The target is an RNA 2',3'-cyclic phosphodiesterase from Natronomonas, or possibly one domain of it.

Target sequence: MRLFVSVDLGGLGKEIDRLQAPLAELSGLRLTDSADAHVTMKFLGDGDHDLDALSDAIDAAIDEADVGAFEATFDRVGAFPSTAYIRVVWLGVGRGAEPLTALHRRLEAETTALGYDAESHEFTPHVTLARMEHAAAKADVQAFLREDPPEVGPVHIDELRLKESTLTGDGPTYRTVARFGL

The starting design is a 94-residue minibinder: KEEFLKLASSPEELGDFIFELMYKHREQFKDVREEIEENDGATPFFFKNAIKIVKAIKKGEFNEEFIKKLLKEAPPGQRKIILKYALTFYKLLQ

Backbone model:
């Protein structure tokens, strides 16, 4: 099972579609499905997982973070690894970045205690909009990145999910394994 | 190959070269791409490792000692995929 912890944004599909529209015409971009929009909180990888231990760890992370339910907005765009070398185009979190980061830090602590890898990079809460397969549209993507979008949201965030990702010829598909109230 | 040996070692010039190489040979990088799909925040980490690997190949320093160091510095769960990554670059740049 290929697992990750997420915040799902199911109510934002139409707004995400509108943001993706300029990218849809560009060569070499593979857009994410806006109906599956989410923030990845911790990638757990493919393997055999102890789901009971993971569930206990996620519950402990939520208790220790003590952030409760909160609202989030999305008000910027960016790229990984950089605007000079674009592999991933993303929508960045404005309001709500602090509670998301607190949850991530506790998830990191609790999951590494179970033997999962610590992440070697800074947490940047984001929604992936597209992945670049080749650089033909680089200049057009750079133009897209120069202007921040209209604010998306607010959305009410009141749960984390444990999700399975399955890779298909048509891109990833997702299944909710468990839900955790904030 | 001759163009590769003439490249400057700056991350941006090597990054453009790496992007083109990985796309041209995307079937050989399929397992790496699939492994890191959904882990988009780790993209800078994999980019940094690609730069290290390609620089070592360019300088003639891609040897057993380099590989041992590269894997030792990687998170344990990523060592297998990073080794595959390194060996794929090595094969393509011979």
């Amino acid at each position: 099972m290929r697992l990750f912890v997420s915040v799902d944004l199911g109510g934002l599909g139409k707004e995400i579609d509108r943001l993706q529209a300029p990218l849809a015409e560009l060569s070499g971009l593979r857009l994410t499905d806006s109906a599956d929009a989410h923030v990845t909180m911790k990638f757990l990888g493919d393997g055999d997982h102890d789901l009971d231990a993971l569930s206990d760890a996620i519950d402990a992370a939520i208790d220790e973070a003590d952030v409760g339910a909160f609202e989030a907005t999305f008000d910027r765009v960016g790229a990984f690894p950089s605007t000079a070398y674009i592999r991933v185009v993303w929508l960045g979190v404005g309001r709500g970045a602090e509670p998301l980061t607190a949850l991530h830090r506790r998830l990191e602590a609790e999951t590494t205690a179970l033997g999962y890898d610590a992440e070697s990079h800074e947490f940047t809460p984001h929604v992936t909009l597209a992945r670049m397969e080749h650089a033909a549209a680089k200049a057009d993507v750079q133009a897209f990145l120069r202007e921040d979008p209209p604010e998306v949201g607010p959305v009410h965030i009141d749960e984390l999910r444990l999700k399975e990702s399955t890779l298909t010829g048509d891109g990833p598909t997702y299944r909710t394994v468990a839900r955790f109230g904030l | 190959k001759e163009e590769f040996l003439k490249l400057a070692s700056s991350p941006e010039e090597l990054g453009d070269f790496i992007f083109e190489l990985m796309y041209k040979h995307r079937e050989q990088f399929k397992d790496v791409r699939e492994e890191i799909e959904e882990n988009d925040g780790a993209t800078p980490f994999f980019f940094k490792n690609a730069i290290k690997i390609v620089k070592a190949i360019k300088k003639g320093e891609f040897n057993e000692e380099f590989i041992k160091k590269l894997l030792k510095e990687a998170p344990p769960g990523q060592r297998k995929i990073i080794l595959k990554y390194a060996l794929t670059f090595y094969k393509l740049l011979q």

The target's site includes basic residues (R2, R30, R87, R131, K138), aromatic ones (F43, F80, Y85, Y174) and loops around D117 and H134. Every structure and binding outcome here is computed, not measured. Each candidate makes substitutions in the incumbent, the best binder so far, and is compared with it.

Q: Is the N39D candidate predicted to gain or lose affinity?

A: It is predicted to lose affinity. Binder loop residue 39 still lies against target F43, but binder E34 and E37 lose backbone hydrogen bonds to target R2, and E37 loses its salt bridge to target R131. Another charge in this acidic loop may unsettle its neighbors.

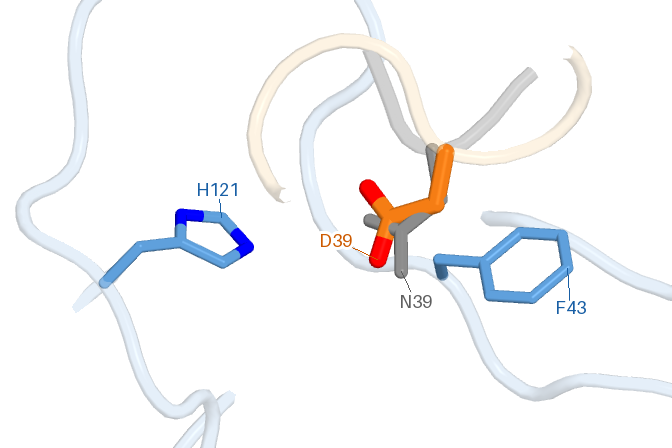
N39D near target F43 and H121, with the old side chain gray, the new one orange and target residues blue. Each close-up shows one of several predicted models, with close polar atoms joined by dashes; some don't hold up in repeat predictions, and the text doesn't count them.

Q: Assume E35D and T43V are introduced. Is binding predicted to drop?

A: Yes, it is predicted to drop. In binder helix 3, D35 trades a backbone hydrogen bond to target R2 for a salt bridge. In helix 4, V43 keeps threonine's contacts with target F80, P81 and R87. Binder E37 again loses its bonds to target R2 and R131, though neither substitution can be singled out.

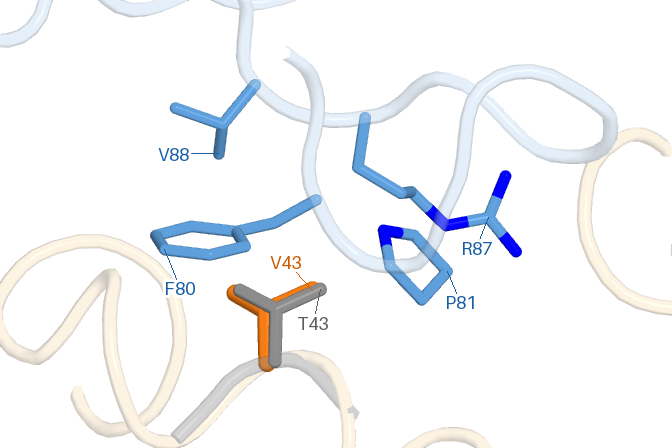
T43V beside target F80, P81, R87 and V88.

Q: Do F47L and P75L improve predicted affinity?

A: No, predicted affinity falls sharply. Binder F47, in helix 4, rests on target P81 and Y85, while leucine reaches only P81. Loop residue 75 still touches target D117. Losing the aromatic contact, the proline's rigidity or both could be responsible.

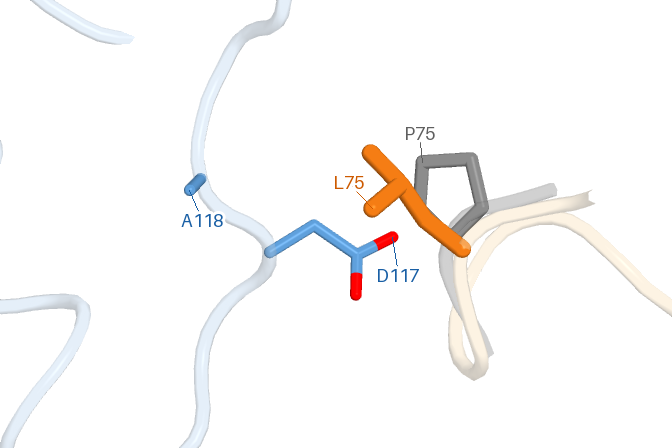
P75L near target D117 and A118.

Q: Does G77H leave modelled binding unchanged?

A: No, modelled binding goes down steeply. The backbone of binder G77 hydrogen-bonds to target D117, whereas histidine merely leans against it. Glycine probably permits a close approach or loop shape that a bulky side chain prevents.

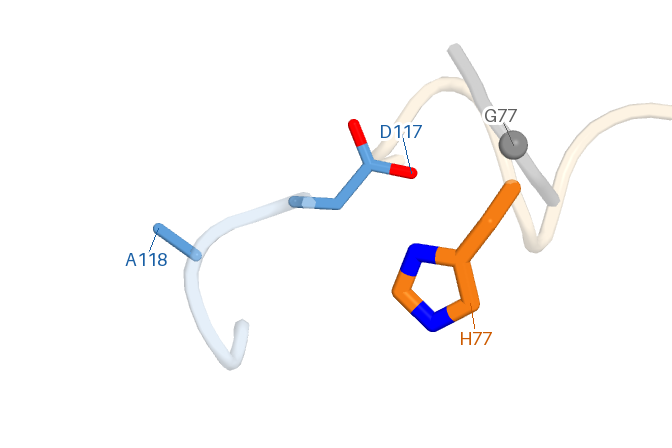
G77H near target D117 and A118.

Q: Is P44I expected to gain or lose affinity?

A: It is expected to gain affinity, and becomes the incumbent. In binder helix 4, isoleucine keeps proline's contacts with target F80 and P81 and adds H121. Binder D40 shifts from target V88 and T128 to F80 and a hydrogen bond with H126. The larger hydrophobic side chain plausibly fills this ring-lined patch better.

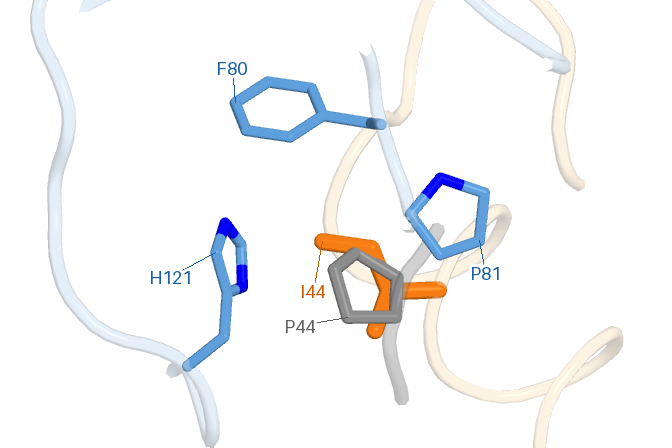
P44I among target F80, P81 and H121.

Q: Suppose Y23F and N39V are introduced. Is binding predicted to drop?

A: Yes, the predicted drop is large. F23, in binder helix 2, still meets target E133 and H134, and V39 still meets target F43. However, binder E37 loses its hydrogen bond to target R2 and its contact with L167, and binder E38 stops packing against target Y174. The loop may depend on asparagine, but the missing tyrosine hydroxyl could also matter.

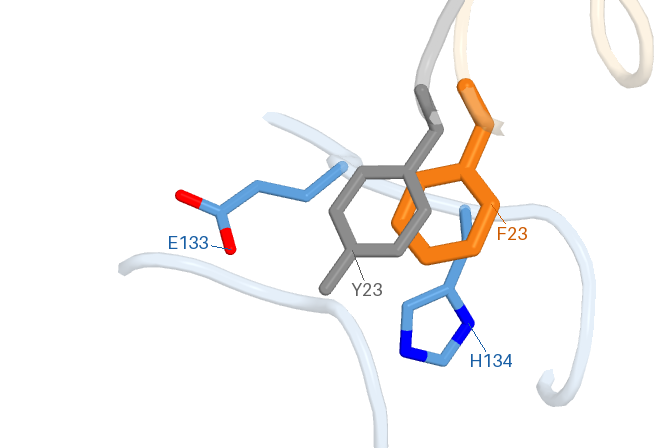
Y23F beside target E133 and H134.

Q: Do E34A and E37L improve computed affinity?

A: No, computed affinity drops. Alanine at binder position 34 only grazes target R2 and L167, where glutamate made firm contact. L37 keeps its backbone bond to target R2 but cannot form salt bridges with R30 and R131. Removing acids from this basic surface is a likely cost.

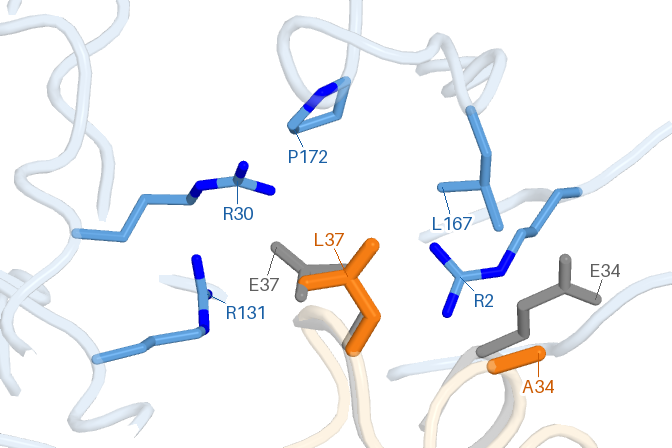
E37L and E34A with target R2, R30, R131, L167 and P172.

Q: Do D16E and R33L leave predicted binding unchanged?

A: No, predicted binding goes down. E16, in binder helix 2, retains the salt bridge to target K138 and adds packing against it. Helix 3 residue 33 goes from brushing target E133 to brushing R87. These contacts do not explain the loss.

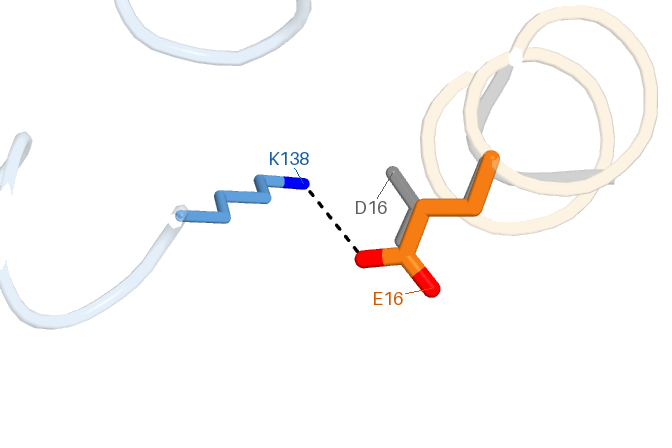
D16E beside target K138.

Q: With P11E and E38Q, is affinity predicted to rise or fall?

A: Neither: the prediction is about level, and the incumbent stays. Binder residue 11 loses its backbone hydrogen bond to target Y85. Q38 keeps a hydrogen bond to target S165 but gives up the R2 salt bridge and Y174 contacts. Binder E37 also loses bonds, including its salt bridge to target R131. New ones, such as a salt bridge from binder E35 to target R2, may compensate.

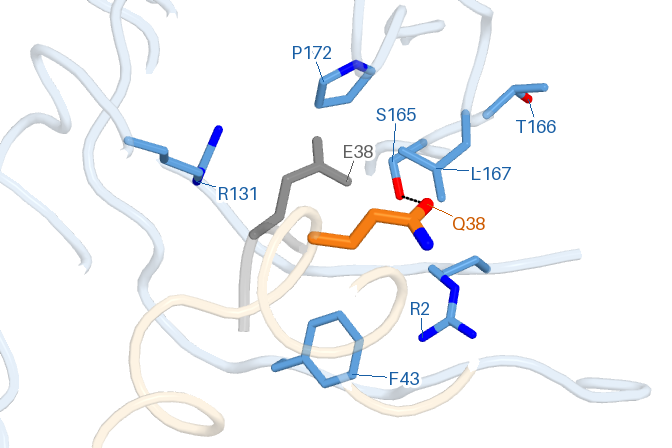
E38Q with target R2, F43, R131, S165, T166, L167 and P172.

Q: Assume F19W and E37S are introduced. Is binding expected to drop?

A: Yes, it is expected to drop. Tryptophan in binder helix 2 adds target Y85 and I86 but leaves E133. Serine, like leucine before it, forfeits binder E37's salt bridges to target R30 and R131. That shared loss suggests the charge matters, although tryptophan's bulk may contribute.

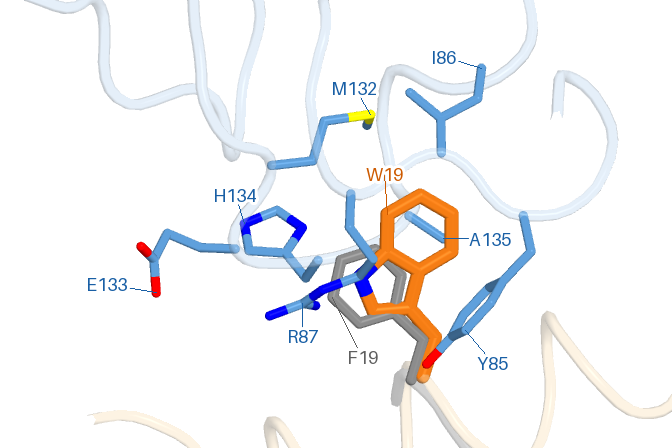
F19W among target Y85, I86, R87, M132, E133, H134 and A135.

Q: Does P76V improve modelled affinity?

A: No, modelled affinity is about steady, and the incumbent remains. Proline and valine at this binder loop position both only skim target D117, so there is probably little to gain or lose.

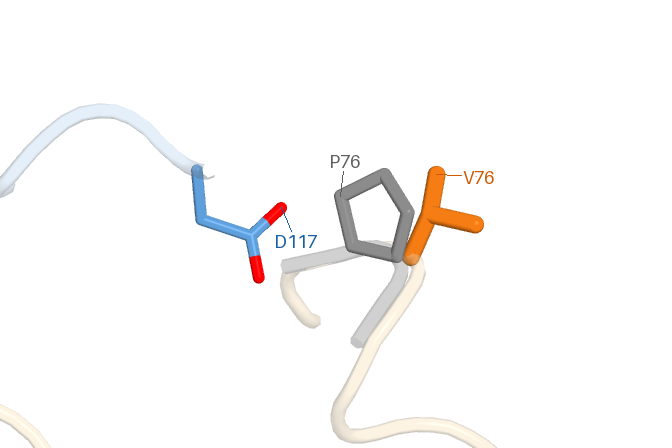
P76V near target D117.

Q: Do N39V and Q78K leave computed binding unchanged?

A: No, computed binding falls a long way. In the incumbent, binder N39 touches target F43 and loop residue Q78 has no stable partner. The candidate cannot be placed reliably on the target, so its contacts are unknown. N39V now appears in two large predicted losses, which casts suspicion on it without isolating it.

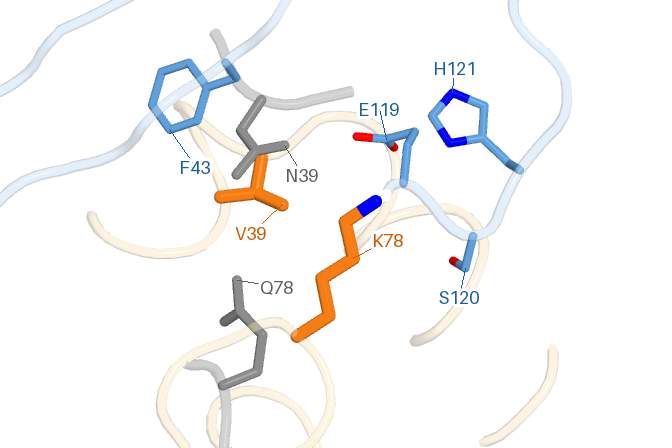
Q78K and N39V laid onto the earlier design's pose, with target F43, E119, S120 and H121.

Q: Is the candidate with E12N and G77F predicted to gain or lose affinity?

A: It is predicted to lose affinity. In binder helix 2, N12 replaces a salt bridge to target K138 with a hydrogen bond. F77, like histidine earlier, touches target D117 without glycine's backbone bond. This fits a preference for glycine, though the effect of E12N is unresolved.

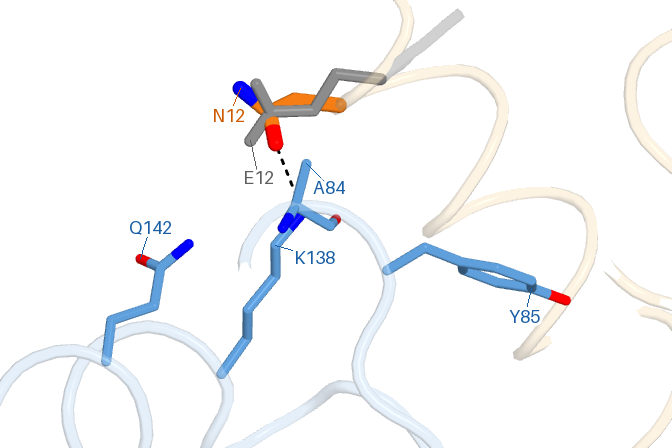
E12N near target A84, Y85, K138 and Q142.

Q: Suppose D16N and F19L are introduced. Is binding predicted to drop?

A: No, it is predicted to rise, and this candidate becomes the incumbent. N16 exchanges the salt bridge to target K138 for a hydrogen bond and gains contact with A135. L19 leaves target R87 but stays on M132 through A135, while binder E20 gains contact with target H134. The smaller leucine may let helix 2 settle against this loop, but the substitutions share the credit.

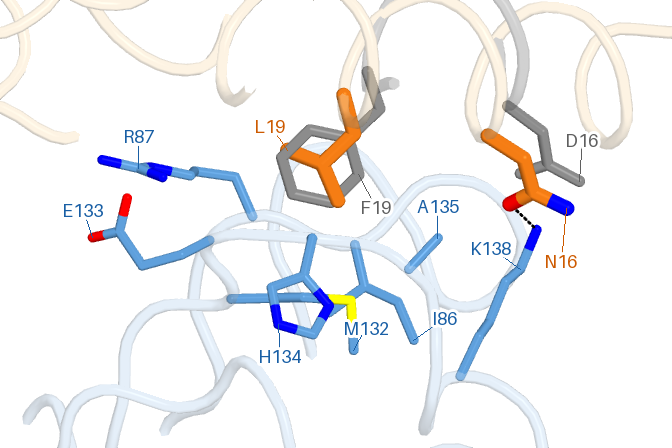
F19L and D16N with target I86, R87, M132, E133, H134, A135 and K138.

Q: Does I36L improve expected affinity?

A: No, expected affinity drops. This binder helix 3 residue has little target contact, grazing R87 before and R2 after. Yet the salt bridges from binder R33 to target E133 and from binder E38 to target R2 disappear. The altered branching may shift the helix and the following loop.

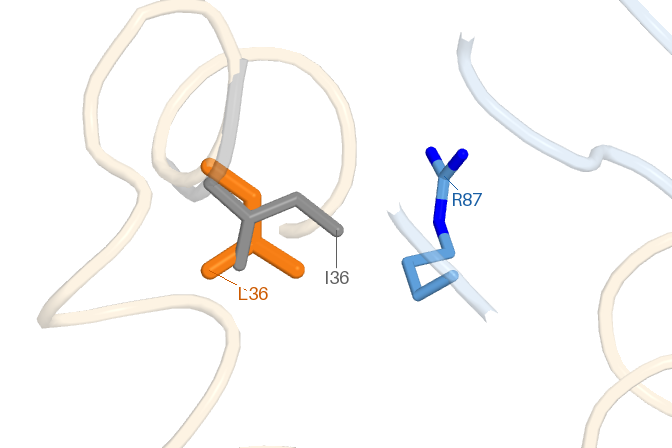
I36L near target R87.

Q: Does E38L leave predicted binding unchanged?

A: Yes, predicted binding is roughly unchanged, so the substitution is not kept. Leucine loses glutamate's salt bridge to target R2 and hydrogen bonds to S165 and Y174, and rests on L167 and P172. That hydrophobic contact, with new bonds from binder D40 to target T128 and R131, may offset the loss.

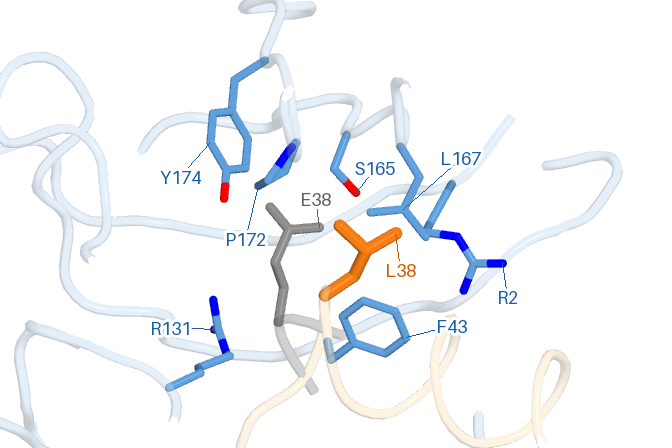
E38L with target R2, F43, R131, S165, L167, P172 and Y174.

The best design overall carries P44I, D16N and F19L. It is predicted to bind far better than the start, with a confidently modelled interface.

Final sequence: KEEFLKLASSPEELGNFILELMYKHREQFKDVREEIEENDGATIFFFKNAIKIVKAIKKGEFNEEFIKKLLKEAPPGQRKIILKYALTFYKLLQ

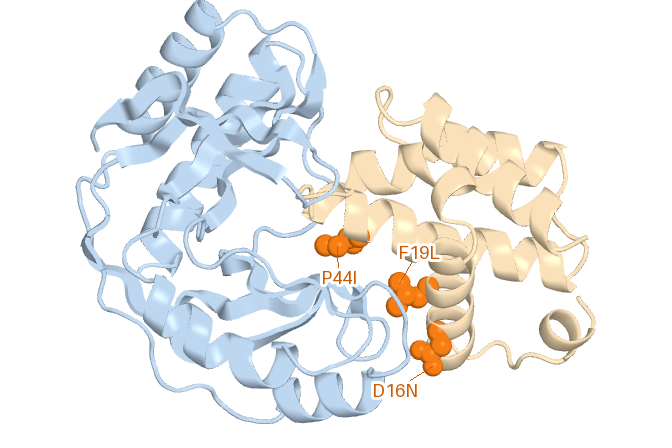
The final complex, with the target pale blue, the binder pale orange and the side chains that differ from the start as orange spheres.

For this target, the predictions favor hydrophobic packing alongside well-placed charges. The clearest preference is isoleucine over proline at binder position 44, against target F80 and H121. In helix 2, they favor the pairing of polar N16 at target K138 with compact, nonpolar L19 along M132 to A135. They also support keeping acidic E37 opposite target R30 and R131, and, less certainly, E34 near target R2 and aromatic F47 on target P81 and Y85.

Binder N39, I36 and G77 appear best left alone, perhaps because they shape the backbone around other contacts. The models disfavor aspartate and probably valine at 39, leucine at 36, and bulky rings at 77. Binder positions 38 and 76 look more tolerant, although no replacement tried there brings a predicted gain.